Client: A cysteine in a loop, beside strands rich in leucine, marks this site on a PD(D/E)XK endonuclease domain-containing protein from Paracoccaceae.

The target is: MPVQMPLANLTLPPVALHDAAAVSALWSFPDLDTGTLCHHAKILGEAGERFVDSILLRFGMLPLALPEHSSADRLVLHPCAVLKLQVKTATAQRGGGWHFNISKGYNHSPGGVGPYAASDFDLLALVVLPENVVRFSRDRRSSQRIMRSEIAGLRADPRASLEEAMLALGLAAPAPPDNGLAALEGPALIP

The starting minibinder is: MSSVERLGESIMRAVRRWGNPPLARAVEKLAEEFEEANSEDSEESIDEFIERVREVYREWFEENQ

Predicted complex (target, then binder):
């Protein structure tokens, strides 16, 4: 009759919830070789999505995770709109910057591999994860880059690209709030 | 629980926490109607629900501008 080992025997190998070698390999991020980064692209992509969630929340926009089979990564609630958001994360520098492949689907998708259509997302977030920056846009080109020279500006003002993208969607920055006293006196007084 | 049910609950909670109970009720009503009409967990169902939410959201802000 097998009995689970008592806690007093702590020399047992740690219980690996996931691949323990994969977990320890990421501990040195971002100082990892390209092979290791590519091998763990899924979890690093998730990290990029959560980084974007943090940025959006700071600016009062509520990101909601979408189910895995959805065409976008997030549904973003804004006071004036509901937006579809796609996130792409780069972890390895190449040629003085970071490259992003913005292609919808895979070889067996209905339209094959190709660029995203306007209905697939409203916003794109490009994350350079090693530098903790994001650039927002509405750009659907299948090949995009963030150059090293852009990093300092993106870090200093992450809202700028988001505001520009929102403006292009017809979503101006929120107007200053109306005086709440005027609102309380007006329609609330109808008998 | 289906993907539409989870998404609808998440949206309703977020809108309510954000301080817009009337919009949250509209989303809740939409989610209930959607569940009665179709409980399949498919990409098309999710996309259709999202478009209905976008319509509810747009109508709210057009009426409350």

How do they meet?

Consultant: Binder helix 1 lays L7, S10 and I11 across a patch formed by target L64, L66, L75 and L77. From helix 3, I50 joins them, R54 makes a salt bridge with target D122, and Y57 and F61 cover the loop around target C80. All structures and outcomes here are computed predictions, untested by experiment.

Client: What does I46L do in the first round?

Consultant: Predicted affinity holds about level, so the parent sequence, our best design so far, stays. The leucine keeps target P67 but loses target H69, a contact that seems dispensable here.

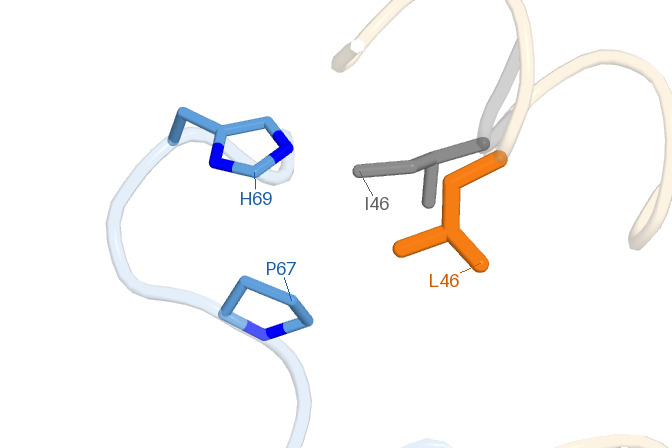
I46L is shown with the old side chain gray, the new one orange, and target P67 and H69 blue. Here and below, any dashes link polar atoms that lie close in one sampled model; some don't hold up in repeat predictions, and the text doesn't count them.

Client: And I50M+Y57M?

Consultant: The modelled interaction gets far weaker, with no reliable placement. Binder I50 normally rests on target L66 and L75, while Y57 spans target H78 to V82 and hydrogen-bonds to the H78 backbone. Flexible methionines may fit less snugly, though either could be responsible.

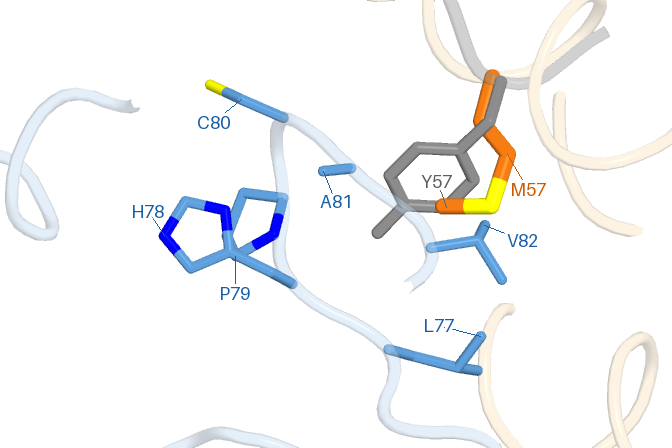
Y57M is shown beside target L77 through V82.

Client: What about E43Q+R54T?

Consultant: Predicted affinity falls. The binder shifts and its Q43 settles against target H69 and S70, but the short T54 loses arginine's salt bridge to target D122 and its hydrogen bond to the target V82 backbone. Those losses probably outweigh any gain.

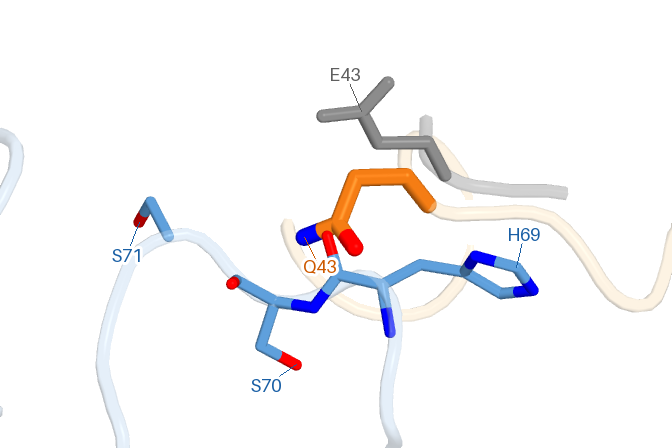
E43Q is shown near target H69, S70 and S71.

Client: How does L7F fare?

Consultant: It is less likely to bind, by the model. The original leucine lies against target L66; with phenylalanine, no dependable arrangement emerges. The rigid ring may be too bulky there.

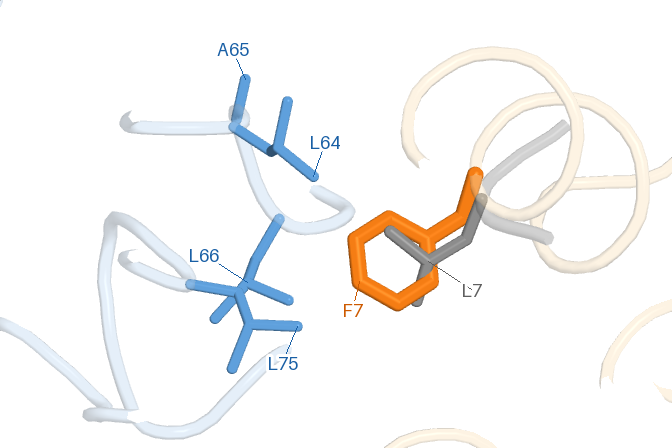
L7F is shown with target L64, A65, L66 and L75.

Client: And W18M+I50Y?

Consultant: Predicted affinity falls steeply, leaving the binder's position uncertain. The pair replaces a ring touching target P79 and puts a large, polar-tipped side chain where isoleucine meets target L66 and L75. Crowding is plausible, but neither substitution is isolated.

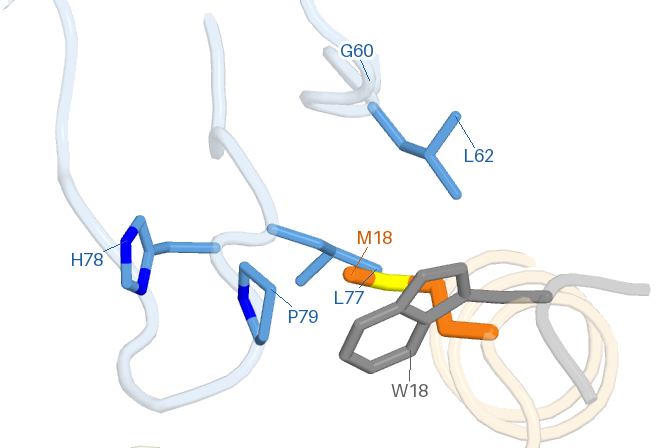
W18M is shown near target L62, L77, H78 and P79.

Client: What comes of E43S+Y57K?

Consultant: The modelled interaction is about as strong as before, and neither is kept. Binder S43, like the glutamate, only grazes the target. K57 hydrogen-bonds to the target backbone at H78 and P79 and still lies against target P79 and V82, which may compensate for the missing ring.

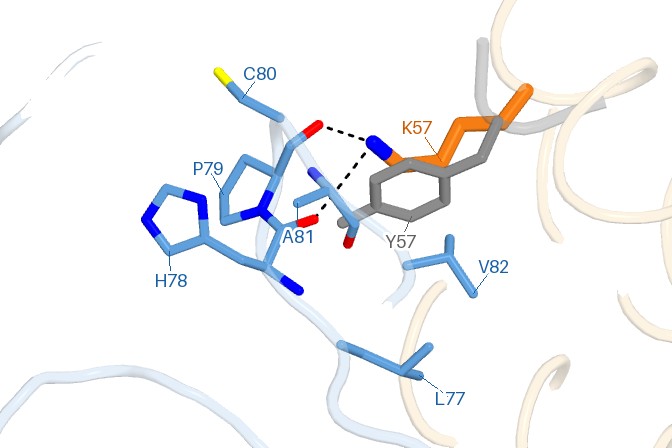
Y57K is shown alongside target L77 through V82.

Client: What about S10Q+E43Q?

Consultant: Predicted affinity rises, and this becomes the parent sequence. Binder Q10 keeps serine's contact with target L64, Q43 lies against target H69 and S70, and R54 gains target K84. A longer side chain at 10 and a neutral one at 43 may fit more closely, but the credit belongs to the pair.

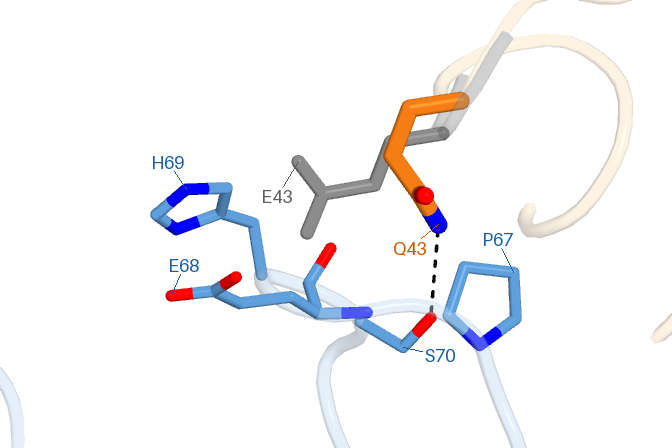
E43Q is shown by target P67 through S70, with the old binder laid onto the new pose.

Client: From there, L7F+G19N?

Consultant: Binding becomes far less likely, by the model, and no convincing complex forms. In the parent sequence, L7 touches target L64 and L75, while G19 skims target P187. Phenylalanine may again crowd the patch, and losing glycine could strain the binder's loop.

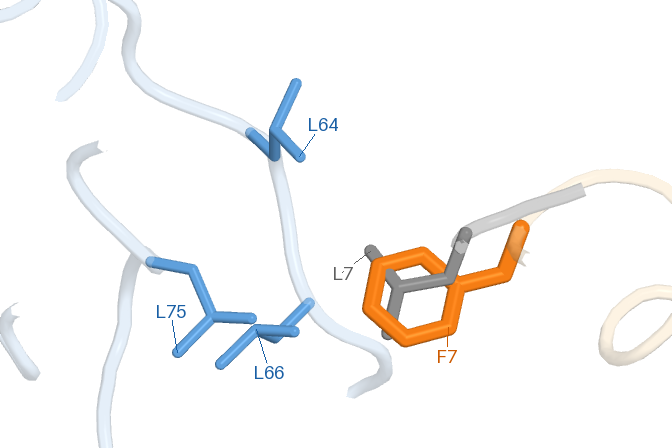
L7F is shown by target L64, L66 and L75, with the variant laid onto the earlier pose.

Client: And L7I+I50P?

Consultant: The modelled interaction gets weaker. The binder shifts, with position 7 trading target L64 and L75 for P67, and position 50 keeping target L75 but losing L66. Proline may also disturb helix 3, since it cannot donate a backbone hydrogen bond.

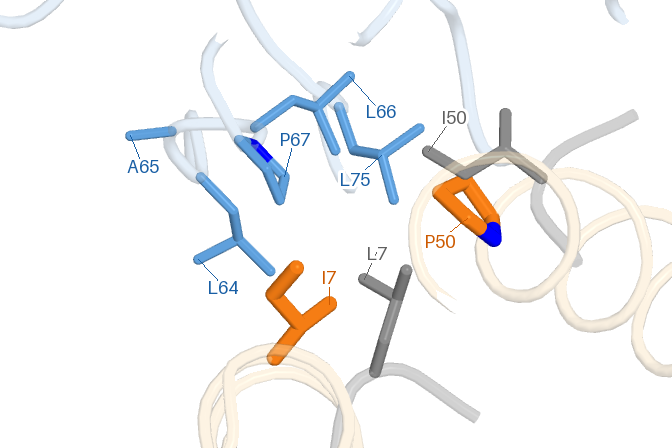
L7I+I50P is shown with target L64 through P67 and L75.

Client: What does I50V do?

Consultant: Predicted affinity is essentially unchanged, so isoleucine stays. Valine loses target L66 but retains L75, suggesting that a smaller branched hydrophobic side chain is enough.

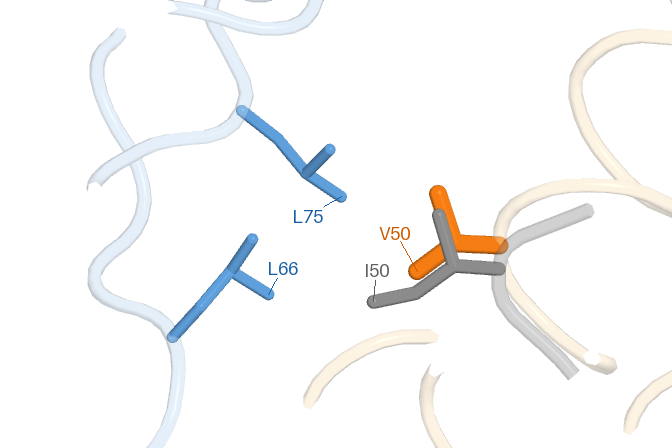
I50V is shown next to target L66 and L75.

Client: How about L23Y+Q43S?

Consultant: This one is less likely to bind, by the model. Binder Y23, on helix 2, only brushes target V82, where leucine has no lasting contact, and S43 loosens glutamine's hold on target H69 and S70. The binder shifts and its E51 loses a salt bridge to target K84, which may contribute.

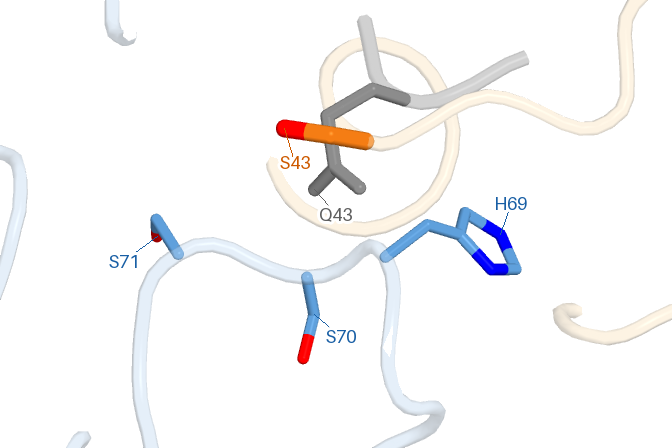
Q43S is shown by target H69, S70 and S71, with the old binder laid onto the new pose.

Client: And I11M+R54N?

Consultant: Predicted affinity falls. In a shifted complex, binder M11 reaches target L75 and V82 as well as L77. N54 keeps the hydrogen bond to the target V82 backbone but loses target K84 and D122, and binder E51 loses its salt bridge too. Alongside the round containing R54T, this suggests arginine's reach and charge matter, although neither round changes it alone.

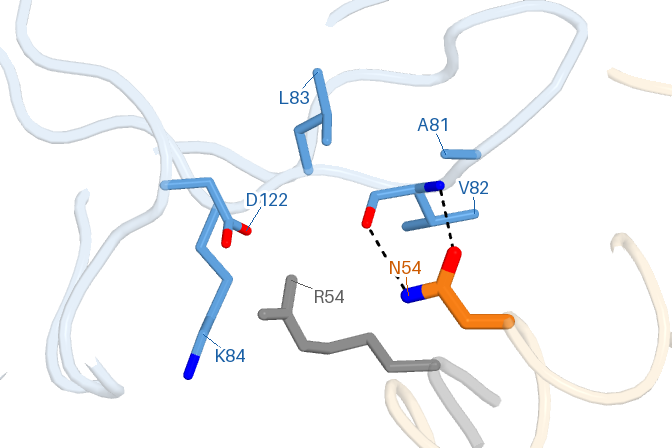
R54N is shown with target A81 through K84 and D122.

Client: What happens with F61Y?

Consultant: The modelled interaction weakens. Either ring rests on target C80, so the contacts do not explain the difference.

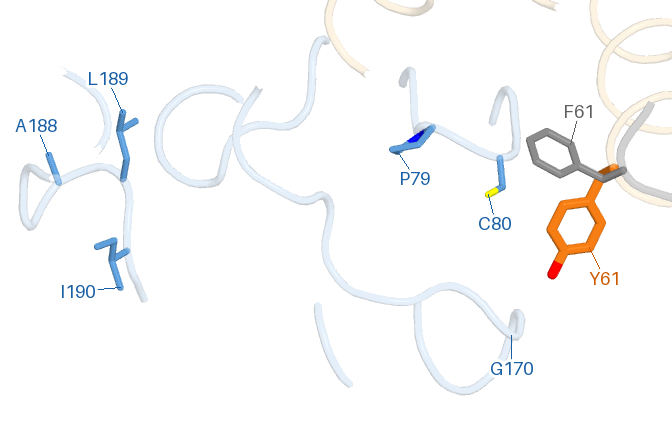
F61Y is shown near target P79 and C80.

Client: And L7K?

Consultant: Predicted affinity drops sharply, and the model cannot settle on a placement. Leucine sits against target L64 and L75, where burying a charged lysine would probably be costly.

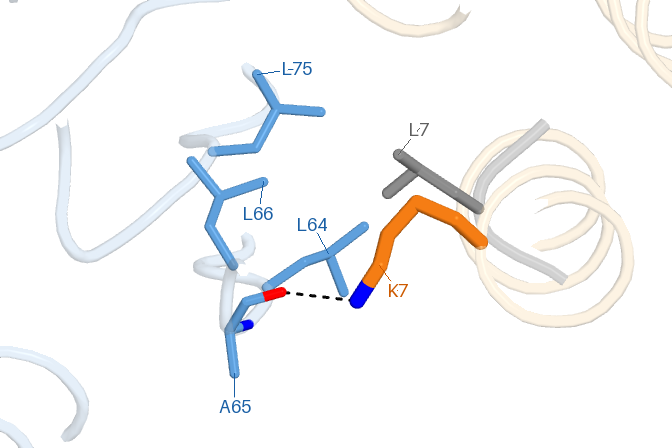
L7K is shown beside target L64, A65, L66 and L75.

Client: What about W18L?

Consultant: The modelled interaction gets stronger, and L18 joins the parent sequence. Leucine keeps target L77 and P79 while exchanging H78 for L62. The binder shifts: A14 also reaches target L62, and I11 moves from target L77 to L64 and L75, which binder L7 releases. The smaller side chain may let helix 1 seat better.

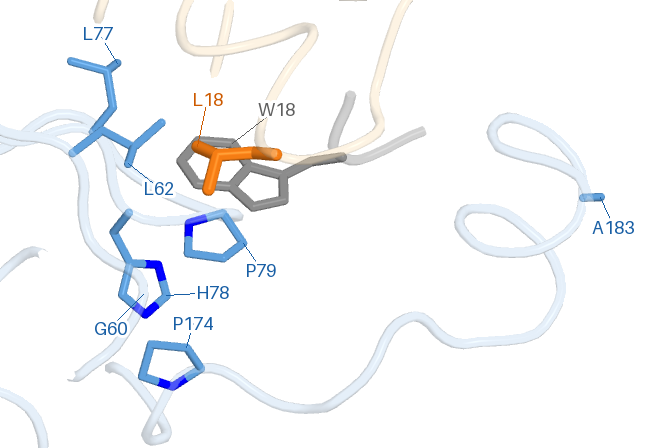
W18L is shown with target L62, L77, H78 and P79.

Client: How does V15T+Q65A fare?

Consultant: It is more likely to bind, by the model, so both are carried forward. Binder position 15 only grazes target L77 either way, and position 65 makes no lasting contact. Binder L7 regains target L75, but the substituted residues' own contacts offer no explanation.

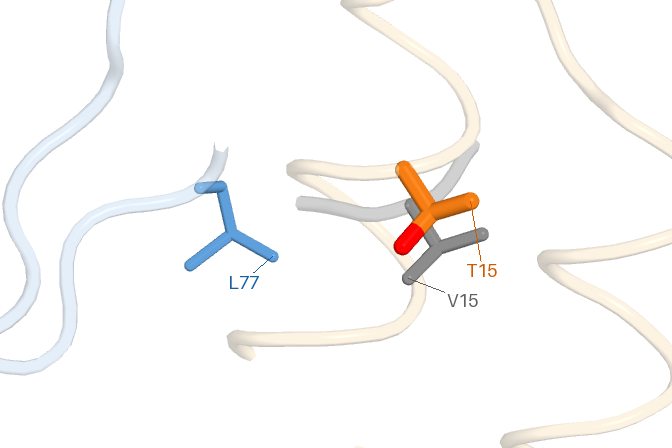
V15T is shown near target L77.

Client: And M12I?

Consultant: Predicted affinity barely moves, and the parent sequence stands. Neither side chain at this helix 1 position steadily touches the target.

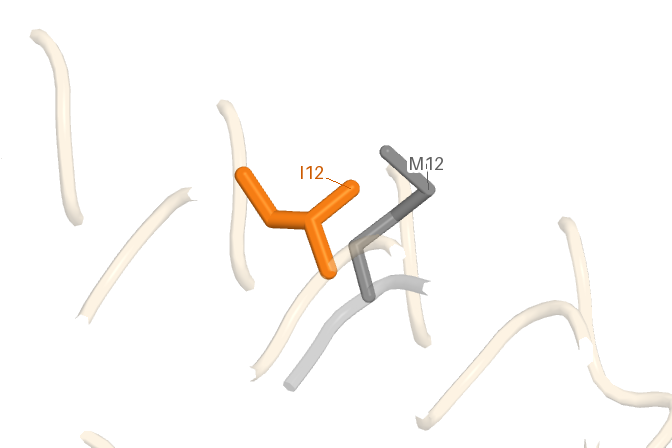
M12I is shown with no target residue close enough to draw.

Client: What about I50G+E51R?

Consultant: The modelled interaction gets much weaker, with no trustworthy structure. Glycine removes the side chain covering target L75 and may loosen the helix, while arginine puts a positive charge where glutamate pairs with target K84. Either could be damaging.

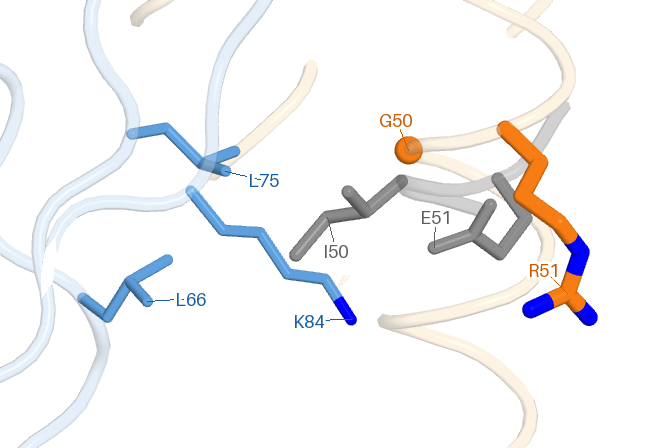
I50G+E51R is shown with target L66, L75 and K84.

Client: Which design is best overall?

Consultant: The one carrying S10Q+V15T+W18L+E43Q+Q65A. Its predicted affinity is far above the start's, and its interface is modelled with confidence.

Its sequence is: MSSVERLGEQIMRATRRLGNPPLARAVEKLAEEFEEANSEDSQESIDEFIERVREVYREWFEENA

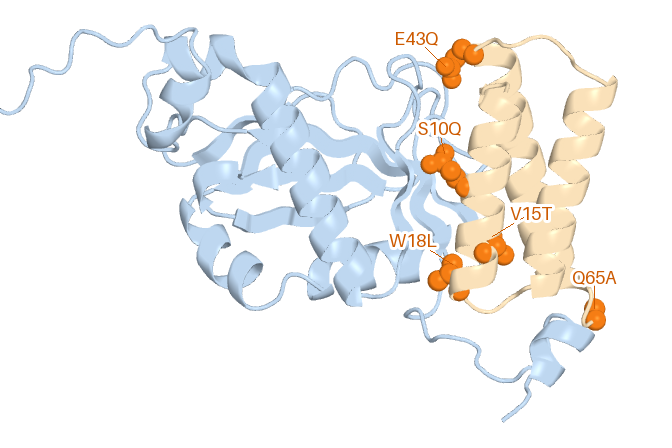
The final complex is shown with the target pale blue, the binder pale orange, and side chains that differ from the start as orange spheres.

Client: So what does this target want from a binder?

Consultant: The predictions favor compact aliphatic side chains over the target's leucines: binder L7, I11, A14 and L18, with isoleucine or valine at 50. Around them, they favor binder E51 and R54 pairing with target K84 and D122 respectively, and, taken together, Q10 against target L64 and Q43 hydrogen-bonding to target S70. Binder Y57 and F61 cover the target's C80 loop, though lysine at 57 is tolerated alongside E43S.

They argue against phenylalanine or lysine at binder position 7 and tyrosine at 61, and prefer leucine to tryptophan at 18. Less certainly, because the evidence comes from paired substitutions, they discourage shortening R54, reversing the charge at 51, or putting glycine, proline, methionine or tyrosine at 50.